# Side-chain replacements in a minibinder for transport protein RbsD/FucU

The target was the transport protein RbsD/FucU, or possibly one domain of it.

Target sequence: MLSGVPASISPELLKVLHEMGHGDTLVIGDANFPAASIAAEKNHINIRCDGHRATDMLDAILQLMPLDGFVEKPVTIMDKMEMHRDLECPVWDEFTDIVAKHDERGADAVGFLDRFAFYDAAKDAYAVVSTSETAFYACIMIQKGCL

Starting minibinder sequence: GRKLSPEERERRRRERERLEAQKRKLEKEFEEYFEQRAALREERERIEKSGMSEEEKRAAIAAIKEQERELMGAEYNILSQLAAIDYLLKELEQ

All structures and binding effects described here were computed, and none was measured.

## Design 1: S80Q

The S80Q variant was predicted to bind the target better than the starting design. Serine 80, on the binder's second helix, had only grazed target N32, R115 and Y119. The longer glutamine packed against N32 and hydrogen-bonded to Y119, so the gain plausibly came from a polar group that could now reach a partner.

The pose shifted too. Binder F30 and F34 settled against target M83, and binder R69 against target L87. Meanwhile binder A83 left target R115, and binder Y87 lost its contacts with target F116 and D120. This design became the current lead.

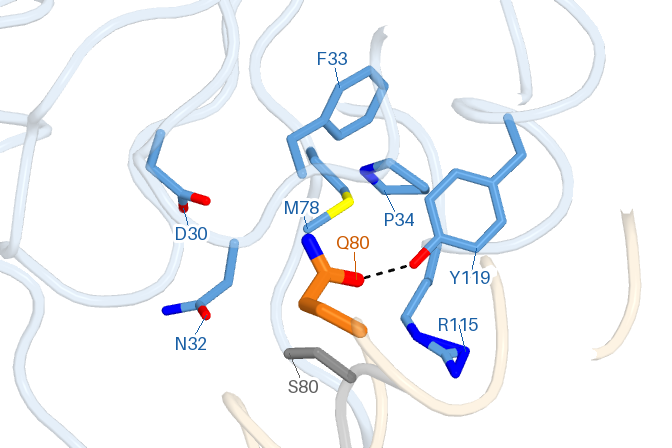
S80Q, with the old side chain in gray, the new one in orange, and target residues including N32, R115 and Y119 in blue. These views use one predicted model apiece and draw its polar contacts as dashes; the text follows the consensus of the predictions, so the two can differ.

## Design 2: E75L

For the binder carrying E75L, predicted association was strongly disfavored relative to the current lead. Glutamate 75, also on the second helix, had hydrogen-bonded to target H84. With leucine there, the binder could not be placed reliably on the target. Leucine has no group that can pair with a histidine's ring nitrogens, and the loss of that bond was a likely cause. E75 stayed.

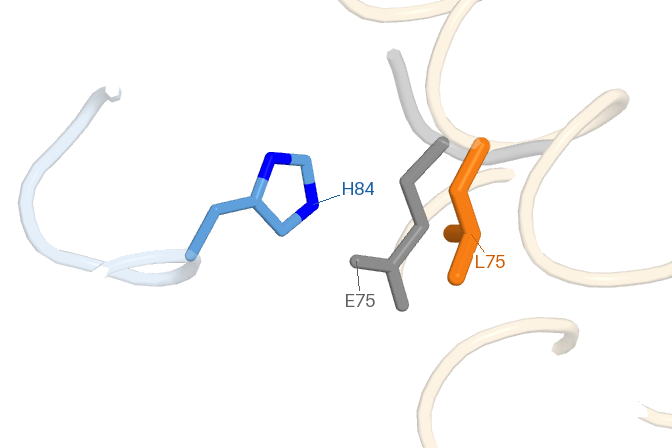
E75L beside target H84.

## Design 3: R69V and Y87F

With R69V and Y87F, the predicted call was better. Binder R69 had lain against target L87, whereas valine only brushed that leucine and F136. Binder Y87 had packed against target S37, I38, E41 and K123. Phenylalanine gave up E41, kept the others and added P34 and Y119.

The tyrosine hydroxyl had already lost its bond to target D120, and removing it may have let the ring sit more comfortably among proline, isoleucine and aromatic neighbors. The two replacements were not tested separately, so neither could take sole credit. Both entered the current lead.

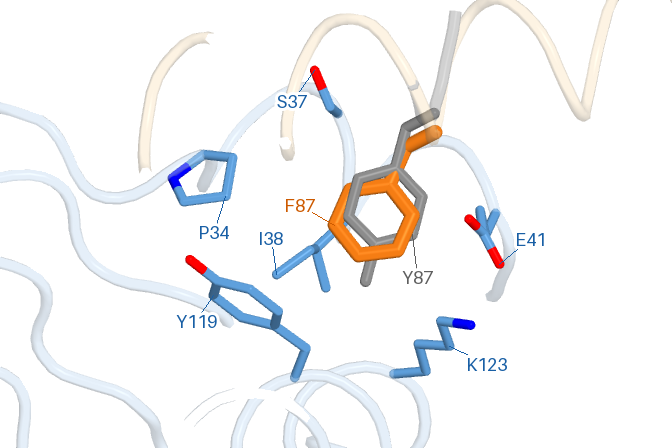
Y87F among target P34, S37, I38, E41, Y119 and K123.

## Design 4: Y76N, N77W and Q80H

Predicted affinity with Y76N, N77W and Q80H was essentially unaltered. Binder Y76 had packed against target D30, M78, F136 and Y137, hydrogen-bonding to D30 and the Y137 backbone. Asparagine kept only the packing against Y137 and found a hydrogen bond to target R115. At binder position 77, tryptophan still touched target N32 but lacked asparagine's hydrogen bond to it.

Histidine at 80 did more than glutamine had, bonding to target D30, R115 and Y119 and packing against N32, F33, P34, M78 and Y119. It may have compensated for the missing tyrosine by taking over D30 and M78. The current lead was retained.

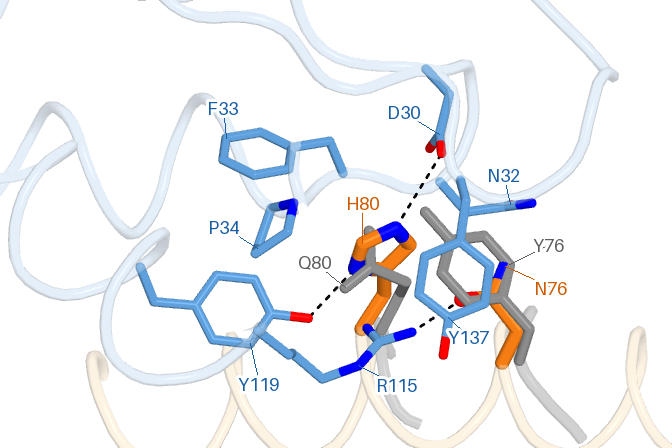
Q80H and Y76N near target D30, N32, F33, P34, R115, Y119 and Y137.

## Design 5: G73V and F87N

The variant with G73V and F87N was predicted to bind far worse, and it had no dependable docked arrangement. Binder G73 had lain just within reach of target F136, where a branched valine might not fit. Asparagine at 87 removed the ring that had rested against target P34, I38 and Y119, offering a small polar group to a largely nonpolar patch. Either could have been responsible, and neither was kept.

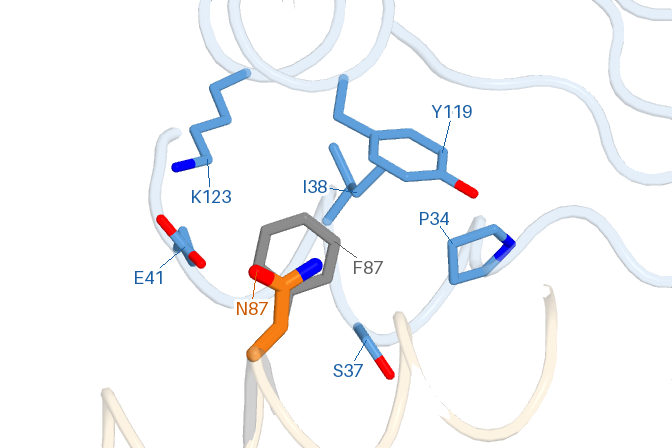
F87N laid onto the earlier design's pose, with target P34, S37, I38, E41, Y119 and K123.

## Design 6: E75Q, Y76W and L88Q

With E75Q, Y76W and L88Q, modelled association was much less favorable than for the current lead. The binder adopted a different pose. Its Q75 had no stable partner, so the bond to target H84 was gone, and its Q88 lost leucine's light touch on target S37.

Tryptophan at 76 still bonded to target D30 and packed against D30, N32, F33, P34, M78 and C139, but it had left F136 and Y137. The larger ring may have needed a placement that the rest of the helix could not follow profitably. All three replacements were dropped.

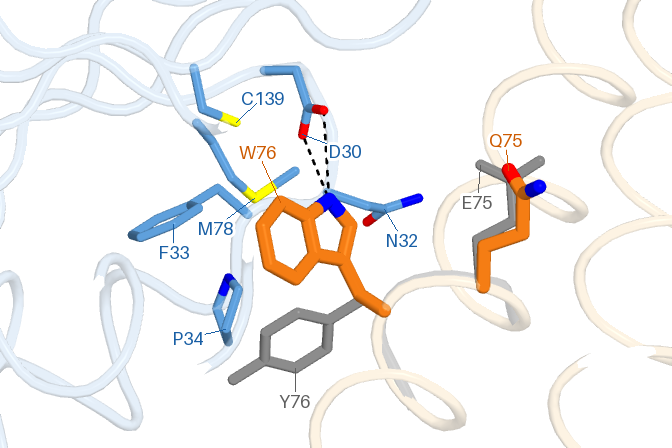
Y76W and E75Q, with the old binder laid onto the new pose and target D30, N32, F33, P34, M78 and C139 drawn.

## Design 7: K49A

For K49A, the computed call was no difference. Position 49 lay on the binder's first helix, and neither lysine nor alanine made lasting contact with the target. A salt bridge appeared between binder K90 and target E41, with no obvious link to the replacement and no evident benefit. The current lead kept its lysine.

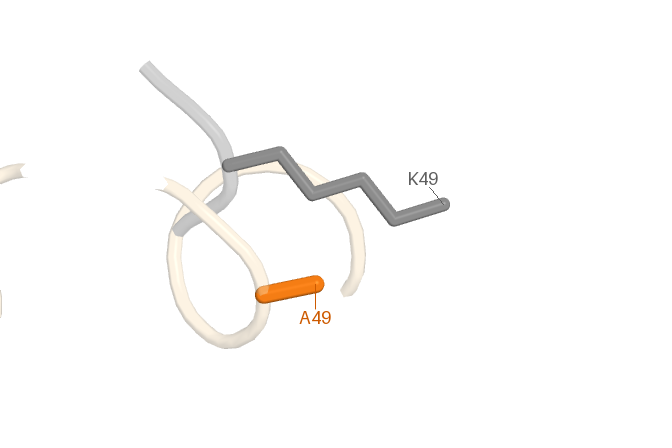
K49A, with no target residue close enough to be drawn.

## Design 8: R37A, A84S and E91K

Predicted affinity with R37A, A84S and E91K was compromised. Binder R37 had reached from the first helix to hydrogen-bond with the backbone of target M83, which alanine could not do. At binder position 84, serine exchanged alanine's packing against target P34 for a hydrogen bond to S37. Lysine at 91 only skimmed target A40 and H44, much as glutamate had skimmed A40.

Binder Y76 also lost its bond to the target Y137 backbone, although binder E75 gained packing against target M83 and the L79 backbone bonded to target R115. The new contacts apparently did not repay those lost, and the design was set aside.

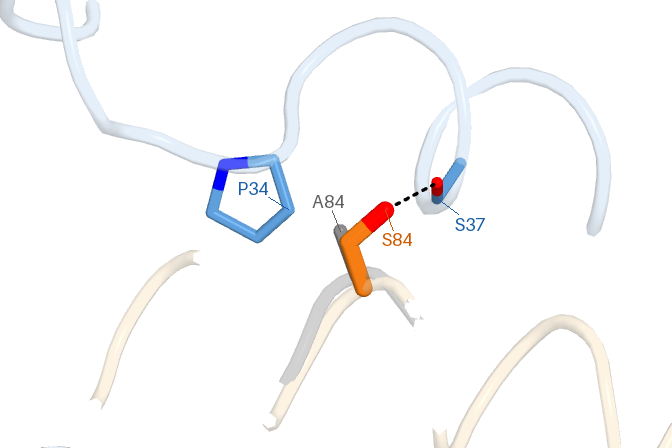
A84S beside target P34 and S37.

## Design 9: R37N, Q80A and F87Y

The binder with R37N, Q80A and F87Y was expected to bind far worse. Asparagine at 37 did not reach the target M83 backbone, and alanine at 80 kept touching target N32 but could not bond to Y119. The restored tyrosine at 87 packed against target I38, F116 and Y119 and bonded to D120.

The pose shifted, and several starting contacts returned, including binder A83 against target R115 and a salt bridge from binder E91 to target K123. Binder F30, M72 and E75 lost contacts with target M83 and H84. This suggested that engaging D120 came at the expense of holding that loop. The current lead stood.

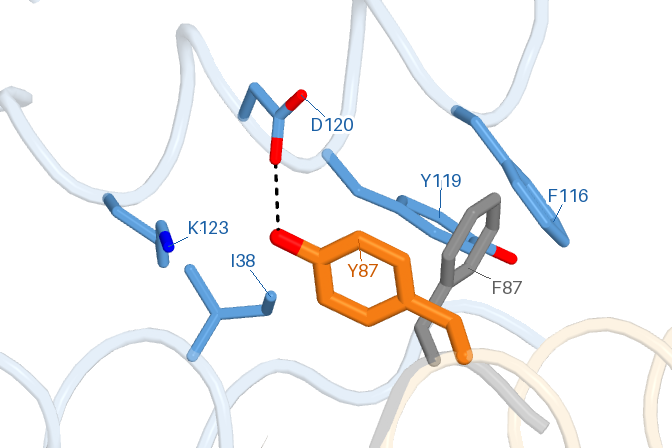
F87Y, with the old binder laid onto the new pose and target I38, F116, Y119, D120 and K123 drawn.

## Design 10: L79M

For the binder carrying L79M, predicted association was on par with the current lead. Leucine 79 had packed against target M81 and M83, while methionine packed against M81 and R115. One nonpolar side chain of similar size had replaced another and traded a neighbor, apparently evenly. L79 stayed.

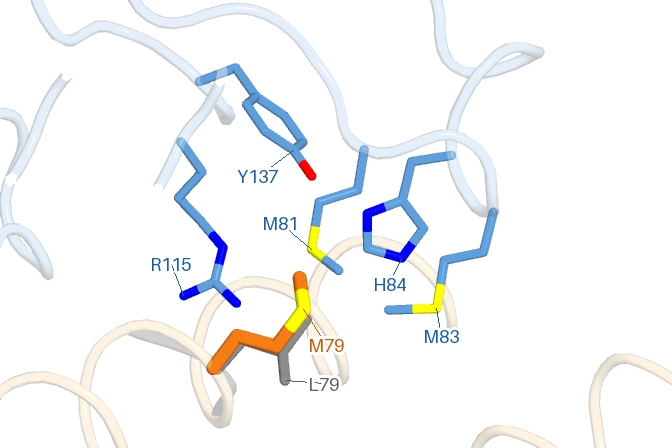
L79M near target M81, M83, H84, R115 and Y137.

## Design 11: E75Y, Y76N and F87E

With E75Y, Y76N and F87E, the predicted call was far worse. No trustworthy pose emerged, so only the old contacts offered clues. The binder had given up the glutamate that bonded to target H84 and the tyrosine that spanned target D30 to Y137. It also presented a carboxylate where F87 had met target P34, I38 and Y119, a setting in which charge would probably be costly to bury. None of these was carried forward.

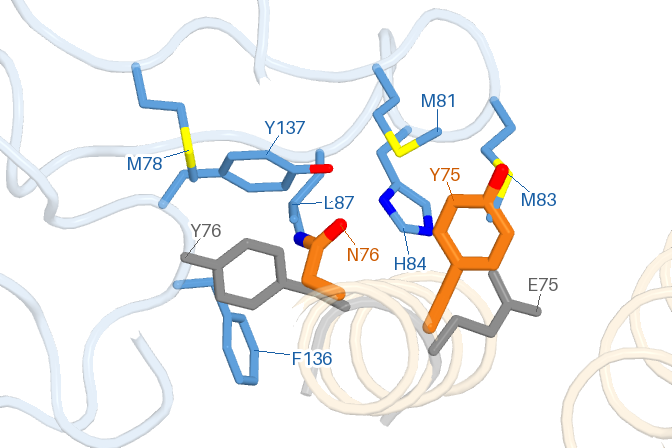
Y76N and E75Y laid onto the earlier design's pose, with target M78, M81, M83, H84, F136 and Y137 among the residues drawn.

## Design 12: Y76N, L79F and A83V

Computed affinity with Y76N, L79F and A83V was severely compromised. Again the binder found no reliable placement. Y76N had been tolerated in design 4, but this time there was no H80 to take over target D30 and M78. Binder L79 had touched target M81 and M83, and binder A83 had touched target Y119, so enlarging both may also have crowded the interface. The current lead was unchanged.

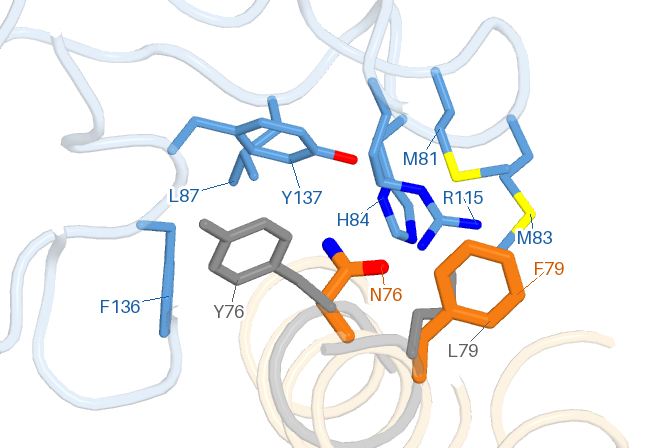
Y76N and L79F laid onto the earlier design's pose, near target M81, M83, R115, F136 and Y137.

## Design 13: A84V and F87W

The variant with A84V and F87W was predicted to bind worse. Valine at 84 touched target P34, as alanine had. Tryptophan at 87 kept target P34, I38, Y119 and K123 but lost S37. Farther along, binder Y76 lost its bond to the target Y137 backbone, while the binder's L79 backbone gained one to target R115. Extra bulk on adjacent turns may have nudged the helix out of its seat. Neither replacement was adopted.

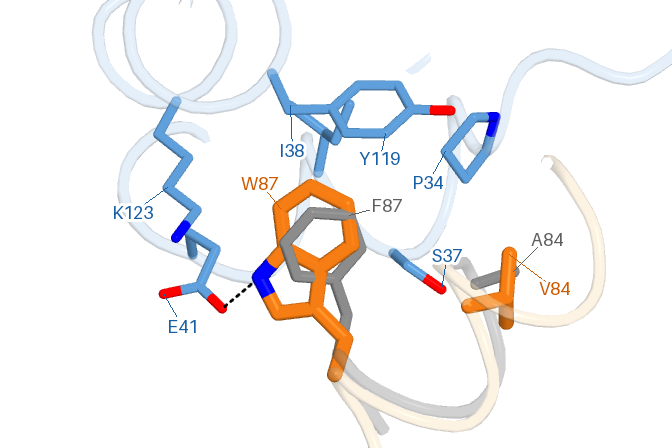
F87W and A84V with target P34, S37, I38, E41, Y119 and K123.

## Design 14: N77R, A84G and E91A

For the binder carrying N77R, A84G and E91A, predicted association was favored over the current lead. Arginine at 77 gave up asparagine's hydrogen bond to target N32 but packed against both N32 and F136, as a long side chain with a flat tip can. Glycine at 84 lost the contact with target P34, and its backbone hydrogen-bonded to S37. Alanine at 91 shed a marginal contact with target A40, and binder Y76 gained packing against target N32.

Glycine usually costs helix stability, but here it may have allowed a closer approach. That would fit the poorer designs containing serine or valine at 84, though none isolated the position. All three replacements entered the current lead.

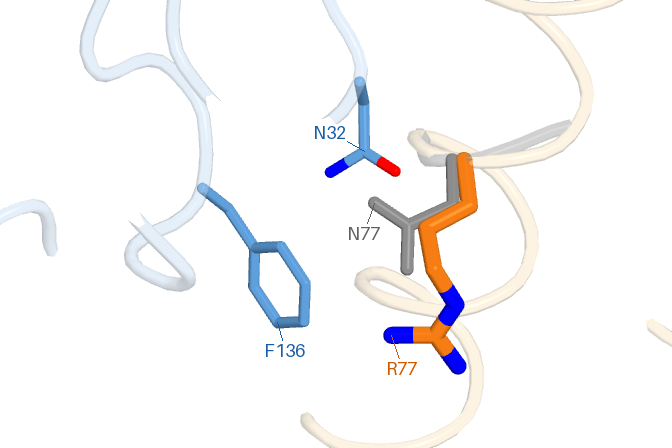
N77R beside target N32 and F136.

## Design 15: A63P and E68M

For A63P and E68M, the modelled call was no difference. Both positions lay on the binder's second helix, and neither engaged the target steadily before or after. Proline can disrupt a helix, so this result was no assurance about the binder's stability. The pair was not kept.

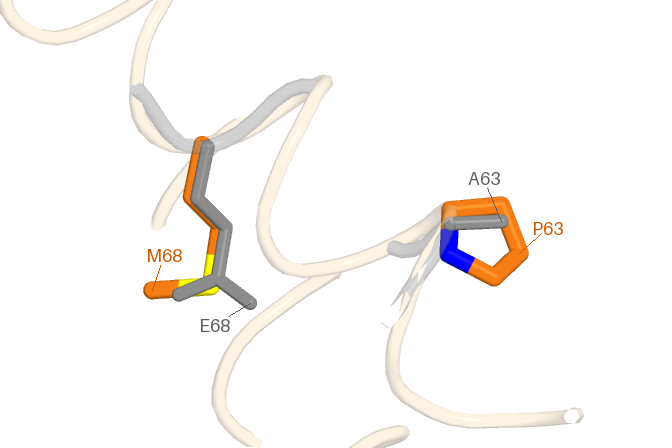
A63P and E68M, with no target residue near enough to be drawn.

## Design 16: L79M

Predicted affinity with L79M, now in the newer background, was effectively unaltered. Leucine had touched only target M81 here. Methionine added target R115, and binder V69 picked up packing against target L87. These additions brought no clear advantage, consistent with design 10, and the current lead kept leucine.

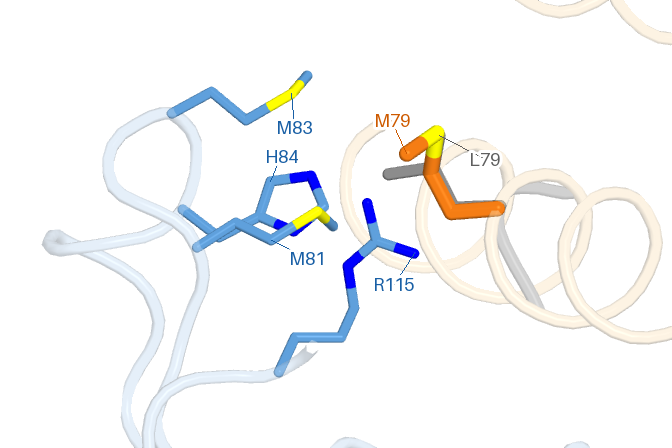
L79M with target M81, M83, H84 and R115.

## Design 17: E75S, I78A and K90N

The variant with E75S, I78A and K90N was expected to bind worse. Serine at 75 preserved a hydrogen bond to target H84, and binder position 78 made no regular contact either way. Asparagine at 90 kept lysine's packing against target E41, added a hydrogen bond to it and removed a like charge near target K123. Binder M72 gained contacts with target H84 and D86, and binder F87 with target E41.

The contacts did not readily explain the decline, though a short, neutral serine may be a poorer partner for H84 than glutamate. The current lead remained.

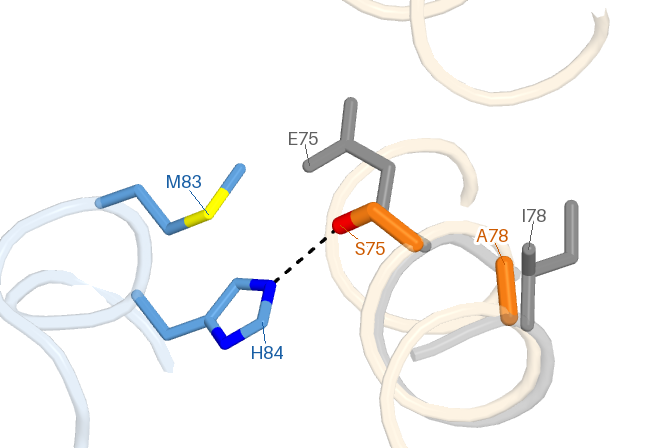
E75S and I78A near target M83 and H84.

## Design 18: E75S and L79S

With E75S and L79S, computed association was disfavored relative to the current lead. Serine at 75 again bonded to target H84, and binder M72 again gained contacts with target H84 and D86. Serine at 79 exchanged leucine's packing against target M81 for a hydrogen bond to R115, which binder Q80 now also touched.

Losing nonpolar contact with M81 may have hurt, but E75S was common to this design and the previous one and could have accounted for both declines. Neither replacement was retained.

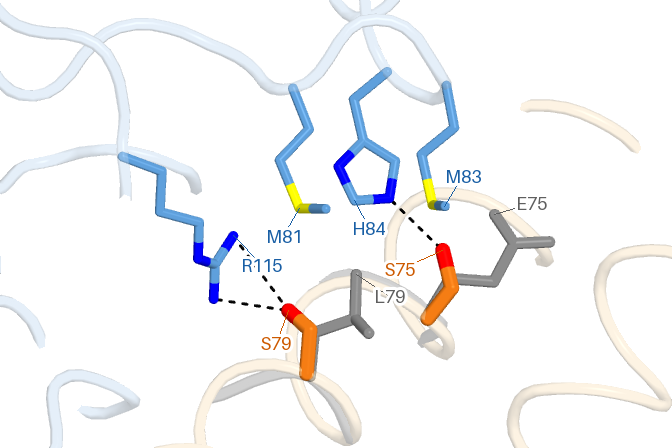
L79S and E75S with target M81, M83, H84 and R115.

## The final design and the target's preferences

Design 14 was the best overall, carrying R69V, N77R, S80Q, A84G, Y87F and E91A. It was predicted to bind far better than the starting design, and its interface was modelled with confidence.

Final sequence: GRKLSPEERERRRRERERLEAQKRKLEKEFEEYFEQRAALREERERIEKSGMSEEEKRAAIAAIKEQEVELMGAEYRILQQLAGIDFLLKALEQ

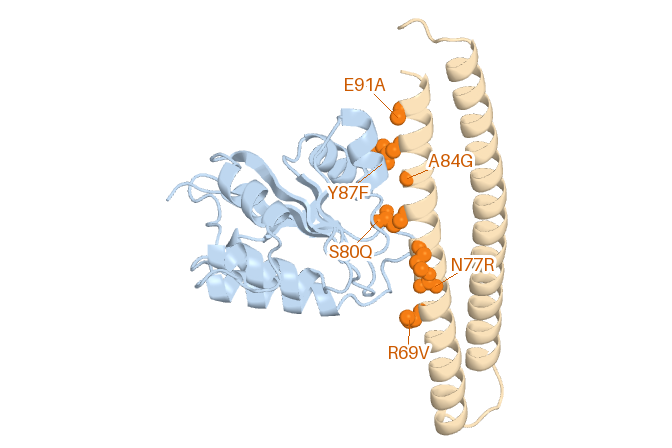
The final complex, with the target in pale blue, the binder in pale orange and side chains that differ from the start as orange spheres.

The predictions favored an interface carried mainly by the binder's second helix. At its center, Y76 spanned target D30, N32, M78, F136 and Y137, with R77 alongside against N32 and F136. Position 80 suited a polar side chain long enough to bond to target Y119. Glutamine gave a gain by itself, and the only design that tolerated losing Y76 had histidine there.

Toward the target's M81 to L87 stretch, the predictions favored glutamate at binder position 75 to pair with H84, and every design that replaced it fared worse. Binder F30, R37 and M72 also held this stretch, while leucine or methionine at 79 served equally against target M81. At the other end, phenylalanine at 87 was preferred against target P34, I38 and Y119, with small residues at binder positions 83 and 84.

The modelled outcomes argued most directly against leucine at 75. With less certainty, because the replacements came in groups, they also argued against removing R37, adding bulk at 73, 83 or 84, and putting polar, charged or larger side chains at 87. Replacements away from the interface offered no predicted gain, and extra hydrogen bonds alone did not signal a better design.